Designing a minibinder against a hydrogenase maturation protease

A surface that combines acidic and hydrophobic groups poses a chemical problem: a binder must exclude water from the nonpolar side chains without leaving nearby carboxylates buried and unpaired. The site studied here, on a hydrogenase maturation protease from Hyphomicrobiales, was of this kind, with glutamates and aspartates beside leucine-bearing helices. All structures and effects on binding were computed, and none was tested by experiment.

Target sequence: MILIGYGNPGRGDDGLGPAFSQRLAGRALSELEIDTDYQLVAEHALTISGHEVVVFADAEIEGENPFSFQEIAAGAPEVLGSHSLKPQTVLALCETLYGAKPRAYVLGISGHEFGEVKEGLSEKALKNLDDAEAFFLDWLSERTCTNGVVPDRVDS

Starting minibinder, 88 residues: MSRRKRKRKLQKEMFKEIRKRYEELKKKGKDSPEEVAEMLAKVLKEFVEKYGEEYREDFLDVVDLFAYVYFPDEDYERIKRLVEKLLQ

In silico complex, binder last:
């Protein structure tokens, strides 16, 4: 399994994705590979092609509190240039070019303070991040204990 | 570092190098499918020589990704065929 946390740590709550992936990296879980970036790019299609499961974690602007967690399907593989991509586009590139179909999930962590050039998460974002981390650890534990039974619950 | 993590690091490095050289070609107006294919084959050969033959297929995956993302379908297919010929 690979976790890709993405966003801009210098833009307030847009740092939620990187903060989440960095917390999980600090736990040194042998079954979980971590990648942290400012944005999703075409190279991520190469990265995820080697895994059975991918989780994309980012900030969601005034999203479902504390977070949302959803399985996604591939979208259109149409891109031009090296601009920021959506998870669905990265997944589509992976499938189109490499025939790999990892199960993909989006963890959207609710954030509220985005517009400023400022490092650091808001108090609300930090609470949501804590809840997302606790959920994700439980979700990982249930997958390894139940031989792939995927939990669909969101805890708070 | 696992072999998967090593592969991923090298593929990211290669893609970055390809982007850099492609931008240089564009600035000179030397970005035809033939010139791009020559650049791609050269970068691939350099990476295989530096990091080893065991990564050749992983580097070919980078070439395929770049051509797909940066070019319309007709040019992508042409670049892919030209690179294959240059590597024979």
């Amino acid at each position: 399994m690979i976790l890709i946390g993405y966003g801009n740590p210098g833009r307030g709550d847009d740092g939620l994705g990187p903060a989440f992936s960095q917390r999980l990296a600090g736990r040194a879980l042998s079954e979980l590979e971590i990648d942290t970036d400012y944005q999703l790019v075409a190279e991520h299609a190469l990265t995820i092609s080697g895994h059975e499961v991918v989780v994309f974690a980012d900030a969601e602007i005034e999203g479902e509190n504390p977070f949302s967690f959803q399985e996604i399907a591939a979208g259109a593989p149409e891109v031009l240039g090296s601009h920021s991509l959506k998870p669905q586009t990265v997944l589509a590139l992976c499938e189109t070019l490499y025939g790999a179909k990892p199960r993909a999930y989006v963890l959207g962590i609710s954030g509220h303070e985005f517009g400023e050039v400022k490092e650091g998460l808001s108090e609300k974002a930090l609470k949501n991040l804590d809840d997302a981390e606790a959920f994700f650890l439980d979700w990982l534990s249930e997958r390894t204990c139940t031989n792939g039974v995927v939990p669909d619950r969101v805890d708070s | 570092m696992s072999r998967r993590k090593r592969k991923r690091k090298l593929q990211k490095e290669m893609f970055k190098e390809i982007r850099k050289r492609y931008e240089e070609l564009k600035k000179k107006g030397k970005d035809s499918p033939e010139e791009v294919a020559e650049m791609l084959a050269k970068v691939l050969k350099e990476f295989v020589e530096k990091y080893g033959e065991e990564y050749r297929e992983d580097f070919l995956d980078v070439v395929d990704l770049f051509a797909y993302v940066y070019f319309p379908d007709e040019d992508y297919e042409r670049i892919k065929r030209l690179v294959e010929k240059l590597l024979q």

In the starting model, binder helix 1 met the acids. Its Arg4 and Arg8 formed salt bridges with target Glu33, its Lys12 with target Asp35, and its Arg19 with target Glu43. On binder helix 3, Leu65, Tyr68 and Val69 covered a hydrophobic patch including target Ala42, Leu46, Leu93 and Leu97. Each trial edited the template, meaning the best design so far.

1. As a variant of the starting template, R4S/Q11R/D64A was predicted to be a far weaker binder. Binder Arg4 had paired with target Glu33, binder Gln11 had rested on target Leu46, and binder Asp64 had grazed target Leu97. The variant could not be placed reliably on the target, so the loss could not be traced to any one edit.

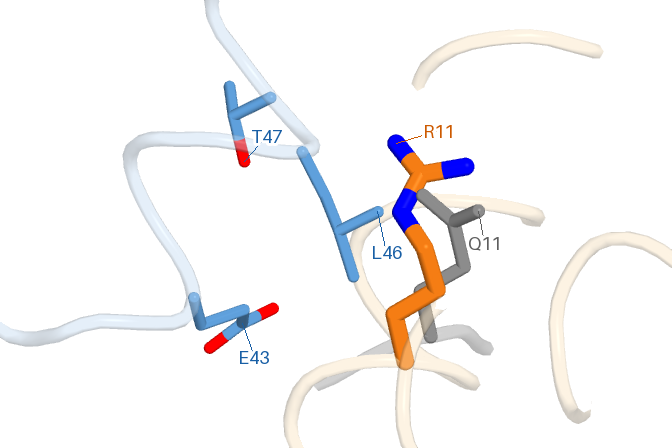
Q11R near target Glu43, Leu46 and Thr47, with the old side chain gray, the new one orange and target residues blue. Here and below, any dashes link polar atoms that lie close in one sampled model; the text follows the consensus of the predictions, so the two can differ.

2. S2K/Y70T, applied to the same template, yielded a much looser binder in the prediction. Binder Ser2, in a loop, had made no stable contact, and binder Tyr70, on helix 3, had only brushed target Leu80. No dependable pose emerged, and these sparse contacts did not explain so large a loss.

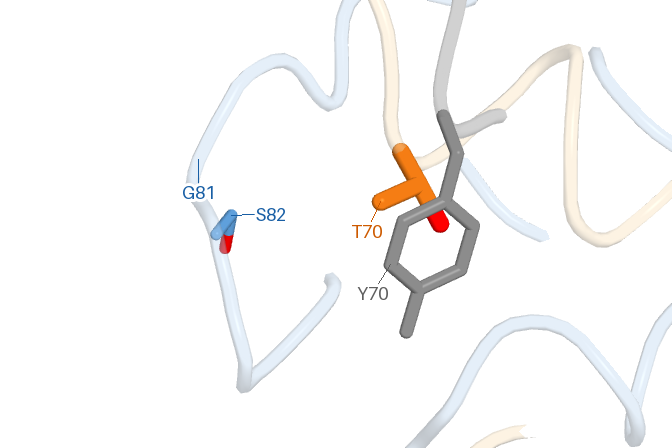
Y70T with target Gly81 and Ser82.

3. For predicted binding, K5N/R19Y/Y68L was very harmful. Binder Lys5 had lain against target Glu33, binder Arg19 had paired with target Glu43, and binder Tyr68 had covered target Leu93, Thr96 and Leu97. The new pose was uncertain. Removing positive charge beside the acids and an aromatic ring from the hydrophobic patch plausibly weakened both halves of the interface.

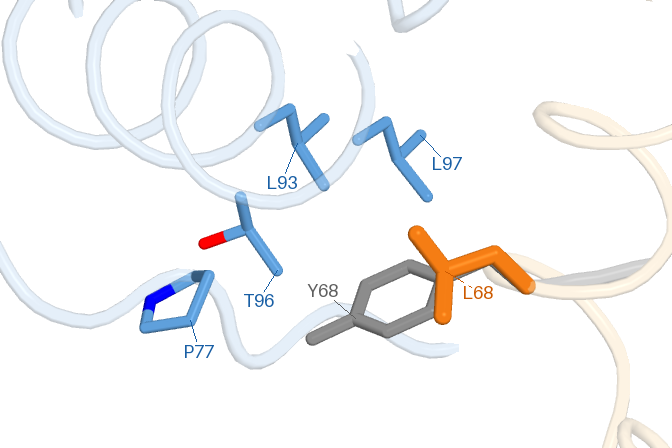
Y68L laid onto the earlier pose, with target Pro77, Leu93, Thr96 and Leu97.

4. The K5E/E77Y/V83L variant looked like a far worse binder than the template when modelled, and its position was unresolved. Binder Glu77 and Val83, on helix 4, had made no lasting contact with the target. K5E put a negative charge where lysine had touched target Glu33, so repulsion was a possible cause, although the other edits might have disturbed the fold.

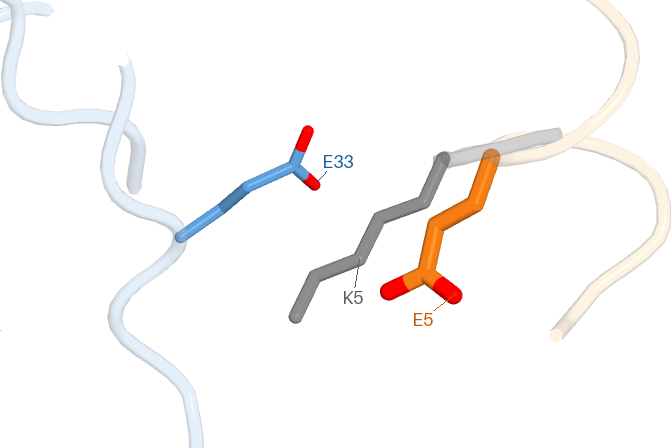
K5E with target Glu33.

5. As a variant of the template, R4S/F15G/D64K was a stronger predicted binder, and it became the new template. Binder Ser4 hydrogen-bonded to target Glu33 in place of the salt bridge, and binder Gly15 scarcely reached target Glu43, where phenylalanine had packed. Binder Lys64 donated a hydrogen bond to the backbone of target Leu97, which a carboxylate could not do. Binder Leu65 and Phe66 now lay against target Glu43, perhaps using room vacated by the ring, while binder Val69 left target Ala42 and Val79. No single edit could be credited.

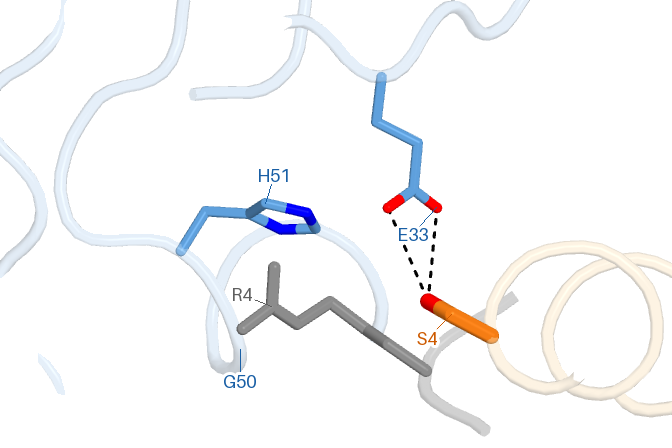
R4S with target Glu33, Gly50 and His51.

6. R8Y/R19H/L65K, applied to this new template, yielded a far looser predicted binder with no trustworthy pose. The arginines had formed salt bridges with target Glu33, Asp35 and Glu43, and binder Leu65 had nestled among target Ala42, Glu43 and Leu97. Losing ion pairs and placing a charge in a largely nonpolar spot could each have been costly.

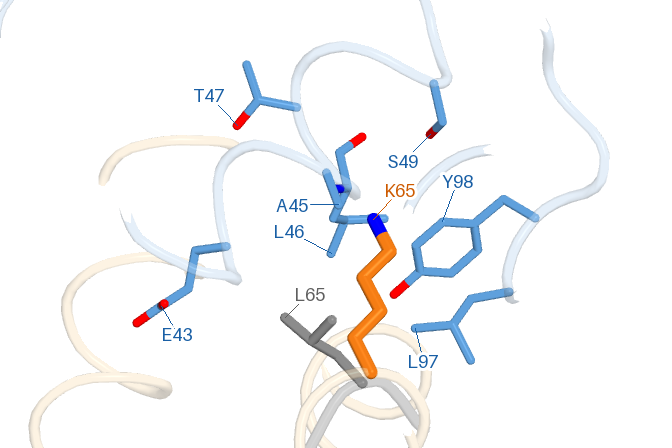
L65K laid onto the earlier pose, with target residues including Glu43, Leu46, Leu97 and Tyr98.

7. For computed binding, R19H/Y68F was strongly detrimental. Binder His19, shorter than arginine and usually neutral, lost the salt bridge to target Glu43. Binder Phe68 still covered target Leu93, Thr96 and Leu97, though no longer Leu80. Since most of the ring's packing survived, the broken ion pair seemed the likelier cause, but the missing hydroxyl could not be excluded.

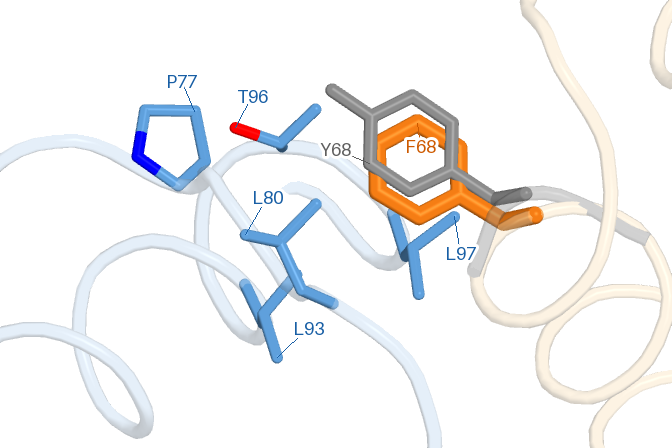
Y68F with target Pro77, Leu80, Leu93, Thr96 and Leu97.

8. The G15M/Y76F variant looked like a worse binder than the template in the prediction. Like the residues they replaced, binder Met15 only skimmed target Glu43, and binder Phe76, on helix 4, only skimmed target Leu97. Binder Phe66, however, came away from target Glu43, suggesting that bulk at position 15 interfered with neighbouring packing.

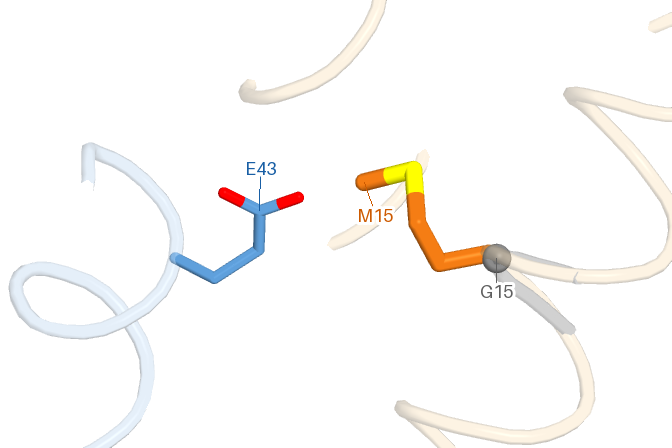
G15M with target Glu43, the old binder laid onto the new pose.

9. As a variant of the template, R19E/F66Y/Y68E was expected to bind far more weakly. Binder Glu19 gave up the salt bridge to target Glu43, and binder Glu68 retained only target Leu97 from the patch that tyrosine had covered. Binder Tyr66 gained a hydrogen bond to target Glu43, apparently too little to offset carboxylates facing acidic and hydrophobic surfaces.

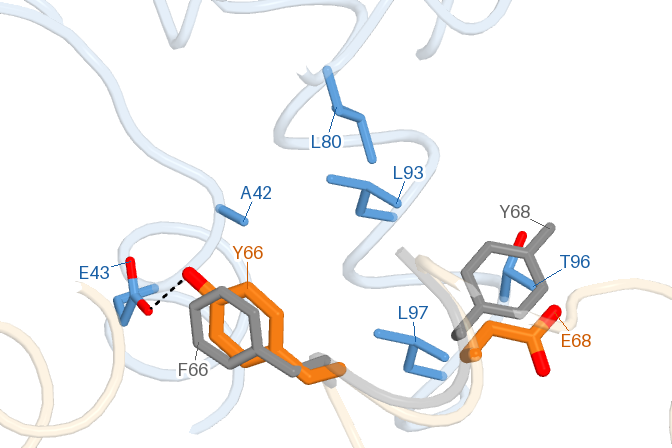
Y68E and F66Y with target Ala42, Glu43, Leu80, Leu93, Thr96 and Leu97.

10. S4H/K64W/V69W yielded a binder predicted to be roughly equivalent to the template, and the edits were not kept. Binder Val69 had touched target Leu80, whereas the much larger Trp69 reached target Ala42, Gly81, Leu85, Thr89 and Leu93, with hydrogen bonds to the target backbone at Gly81 and Ser82. Meanwhile, binder His4 and Trp64 lost their predecessors' hydrogen bonds, binder Asp61 lost its hydrogen bond to target Tyr98, and binder Leu65 and Phe66 lost some packing. Gains and losses may have cancelled.

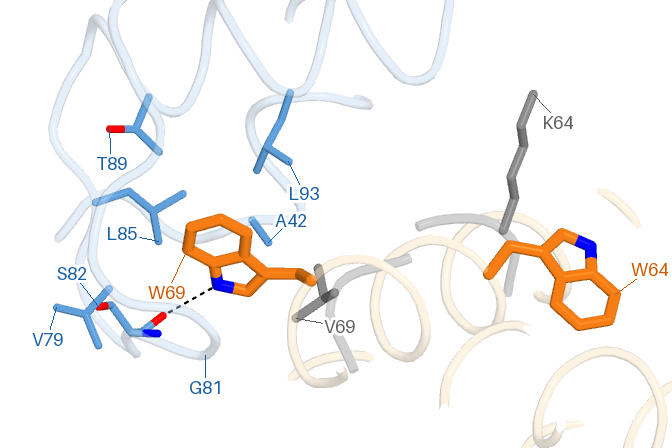
V69W and K64W with target residues including Ala42, Gly81, Ser82, Leu85, Thr89 and Leu93.

11. For modelled binding, R8L/D61I was very harmful, leaving no reliable pose. Binder Arg8 had bridged target Glu33 and Asp35, and binder Asp61 had lain against target Leu46 and Tyr98, with a backbone hydrogen bond to the latter. Leucine could not pair with the acids, which may have contributed, although the two edits were not separated.

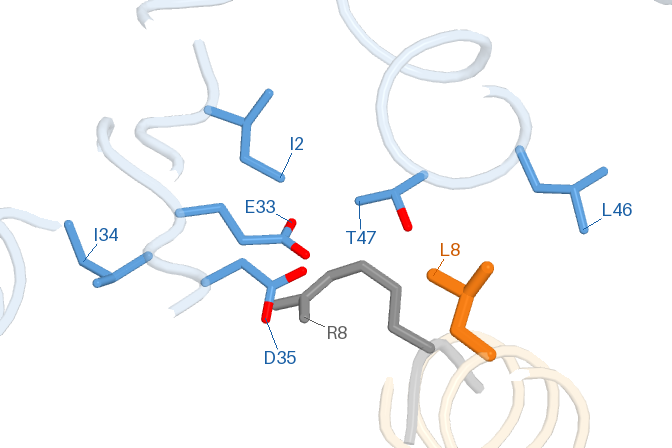
R8L with target Ile2, Glu33, Ile34, Asp35, Leu46 and Thr47.

12. The Q11R/K12R/G15F variant looked like a poorer binder than the template by computation. Binder Arg11 still rested on target Leu46, and binder Arg12 preserved the salt bridges to target Asp35 and Asp37. The restored binder Phe15 packed against target Glu43, while binder Arg19 lost its salt bridge there and binder Phe66 its packing. As in trial 8, a large residue 15 seemed to compete for access to this glutamate.

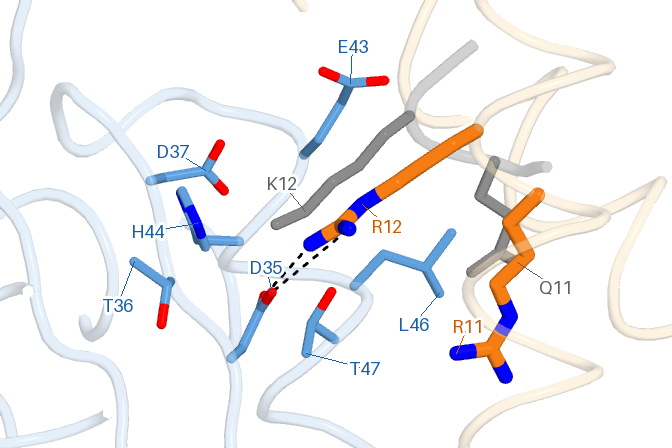
K12R and Q11R with target residues including Asp35, Asp37, Glu43, His44 and Leu46.

13. As a variant of the template, R19N/V69M was a much weaker predicted binder. Binder Asn19 lost the salt bridge to target Glu43 and merely grazed target Ser82. Binder Met69 exchanged contact with target Leu80 for Ala42. Because position 69 had accommodated tryptophan in trial 10, suspicion fell mainly on the missing arginine.

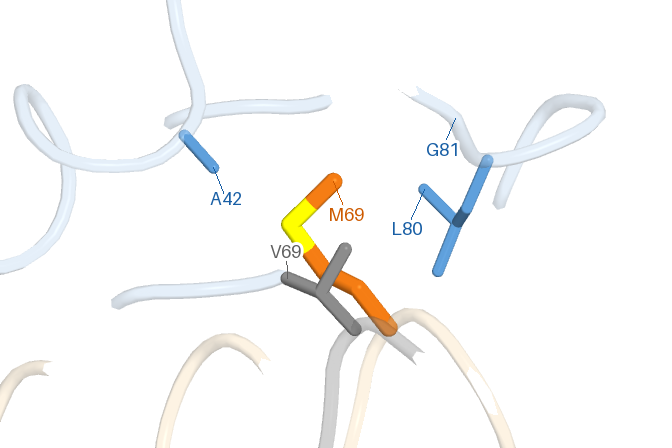
V69M with target Ala42, Leu80 and Gly81.

14. K12Y/K64I/Y68L, applied to the template, yielded a far looser modelled binder whose placement was uncertain. The edits removed the charge that had paired with target Asp35 and Asp37, the amine that had bonded to the backbone of target Leu97, and the ring over the hydrophobic patch. Any of these losses could have mattered.

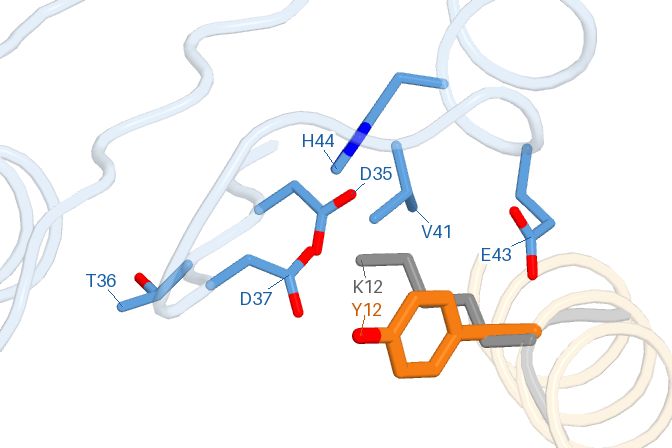
K12Y laid onto the earlier pose, with target residues including Asp35, Asp37, Glu43 and His44.

15. For predicted binding, Q11Y was highly beneficial, and it was carried into the template. Binder Gln11 had rested on target Leu46, whereas Tyr11 spanned both target Leu46 and Glu43. Its broad ring probably covered the leucine and the nonpolar stem of the glutamate more fully. Binder Arg8 also gained contact with target Ile2 and a hydrogen bond to the backbone of target Ile34. Made alone, this edit could be credited with the gain.

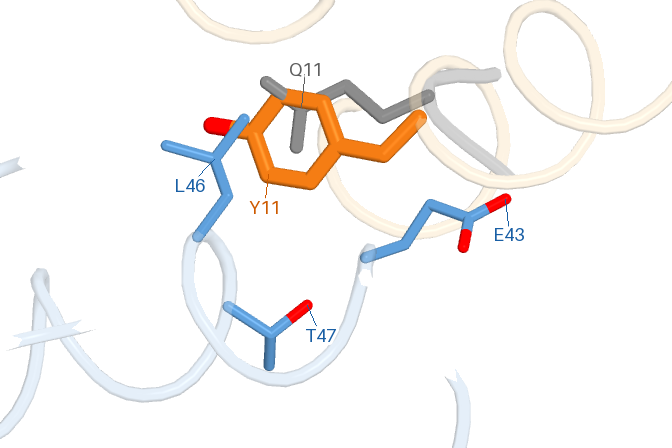
Q11Y with target Glu43, Leu46 and Thr47.

16. The R8N/F71G variant looked like a better binder than the template in the prediction, and both edits were kept. Binder Asn8 traded arginine's salt bridge with target Glu33, and its contacts with target Ile2 and Ile34, for hydrogen bonds to target Glu33 and Thr47. A compact amide thus seemed to suit this polar spot. Binder position 71, in a loop, had no stable contact before or after, yet helix 3 gained contacts with target Pro77, Val79 and Leu97, so either edit might have helped.

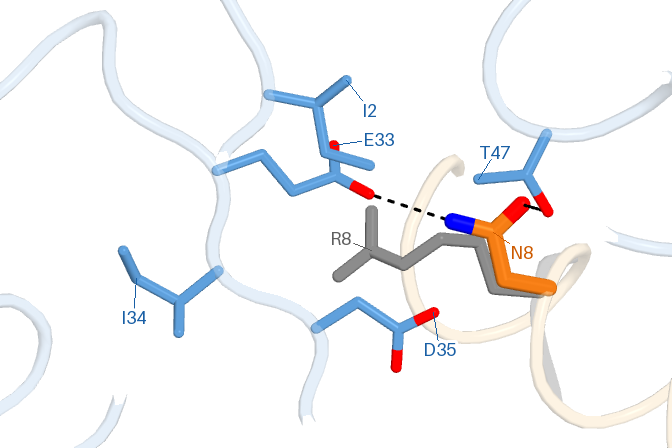
R8N with target Ile2, Glu33, Ile34, Asp35 and Thr47.

The best design overall came from trial 16 and carried R4S/R8N/Q11Y/F15G/D64K/F71G. It was predicted to bind far better than the start, with a confidently modelled interface.

Final sequence: MSRSKRKNKLYKEMGKEIRKRYEELKKKGKDSPEEVAEMLAKVLKEFVEKYGEEYREDFLDVVKLFAYVYGPDEDYERIKRLVEKLLQ

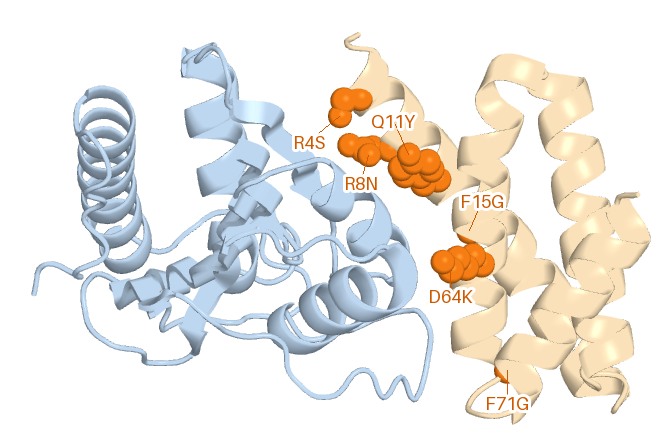
The final complex, with the target pale blue, the binder pale orange and side chains that differ from the start as orange spheres.

On binder helix 1, the predictions favored small hydrogen-bonding residues, Ser4 and Asn8, facing target Glu33, a positive residue 12 at target Asp35 and Asp37, and Arg19 reaching target Glu43 and Ser82. The clearest evidence supported an aromatic Tyr11 over target Glu43 and Leu46. Glycine at binder position 15 appeared to leave useful room around that glutamate.

On binder helix 3, the predictions favored hydrophobic Leu65 and Phe66 around target Glu43, and Tyr68 covering target Leu93, Thr96 and Leu97 while hydrogen-bonding to the backbone of target Pro77. Binder Asp61 and Lys64 added hydrogen bonds at target Tyr98 and Leu97, and binder position 69 seemed able to take a small or large nonpolar side chain.

The predictions disfavored every variant that replaced binder Arg19 or Tyr68, as well as those with acids at binder positions 5, 19 or 68, leucine or tyrosine at 8, restored bulk at 15, or lysine at 65. These edits always came with others, so each warning remained an inference.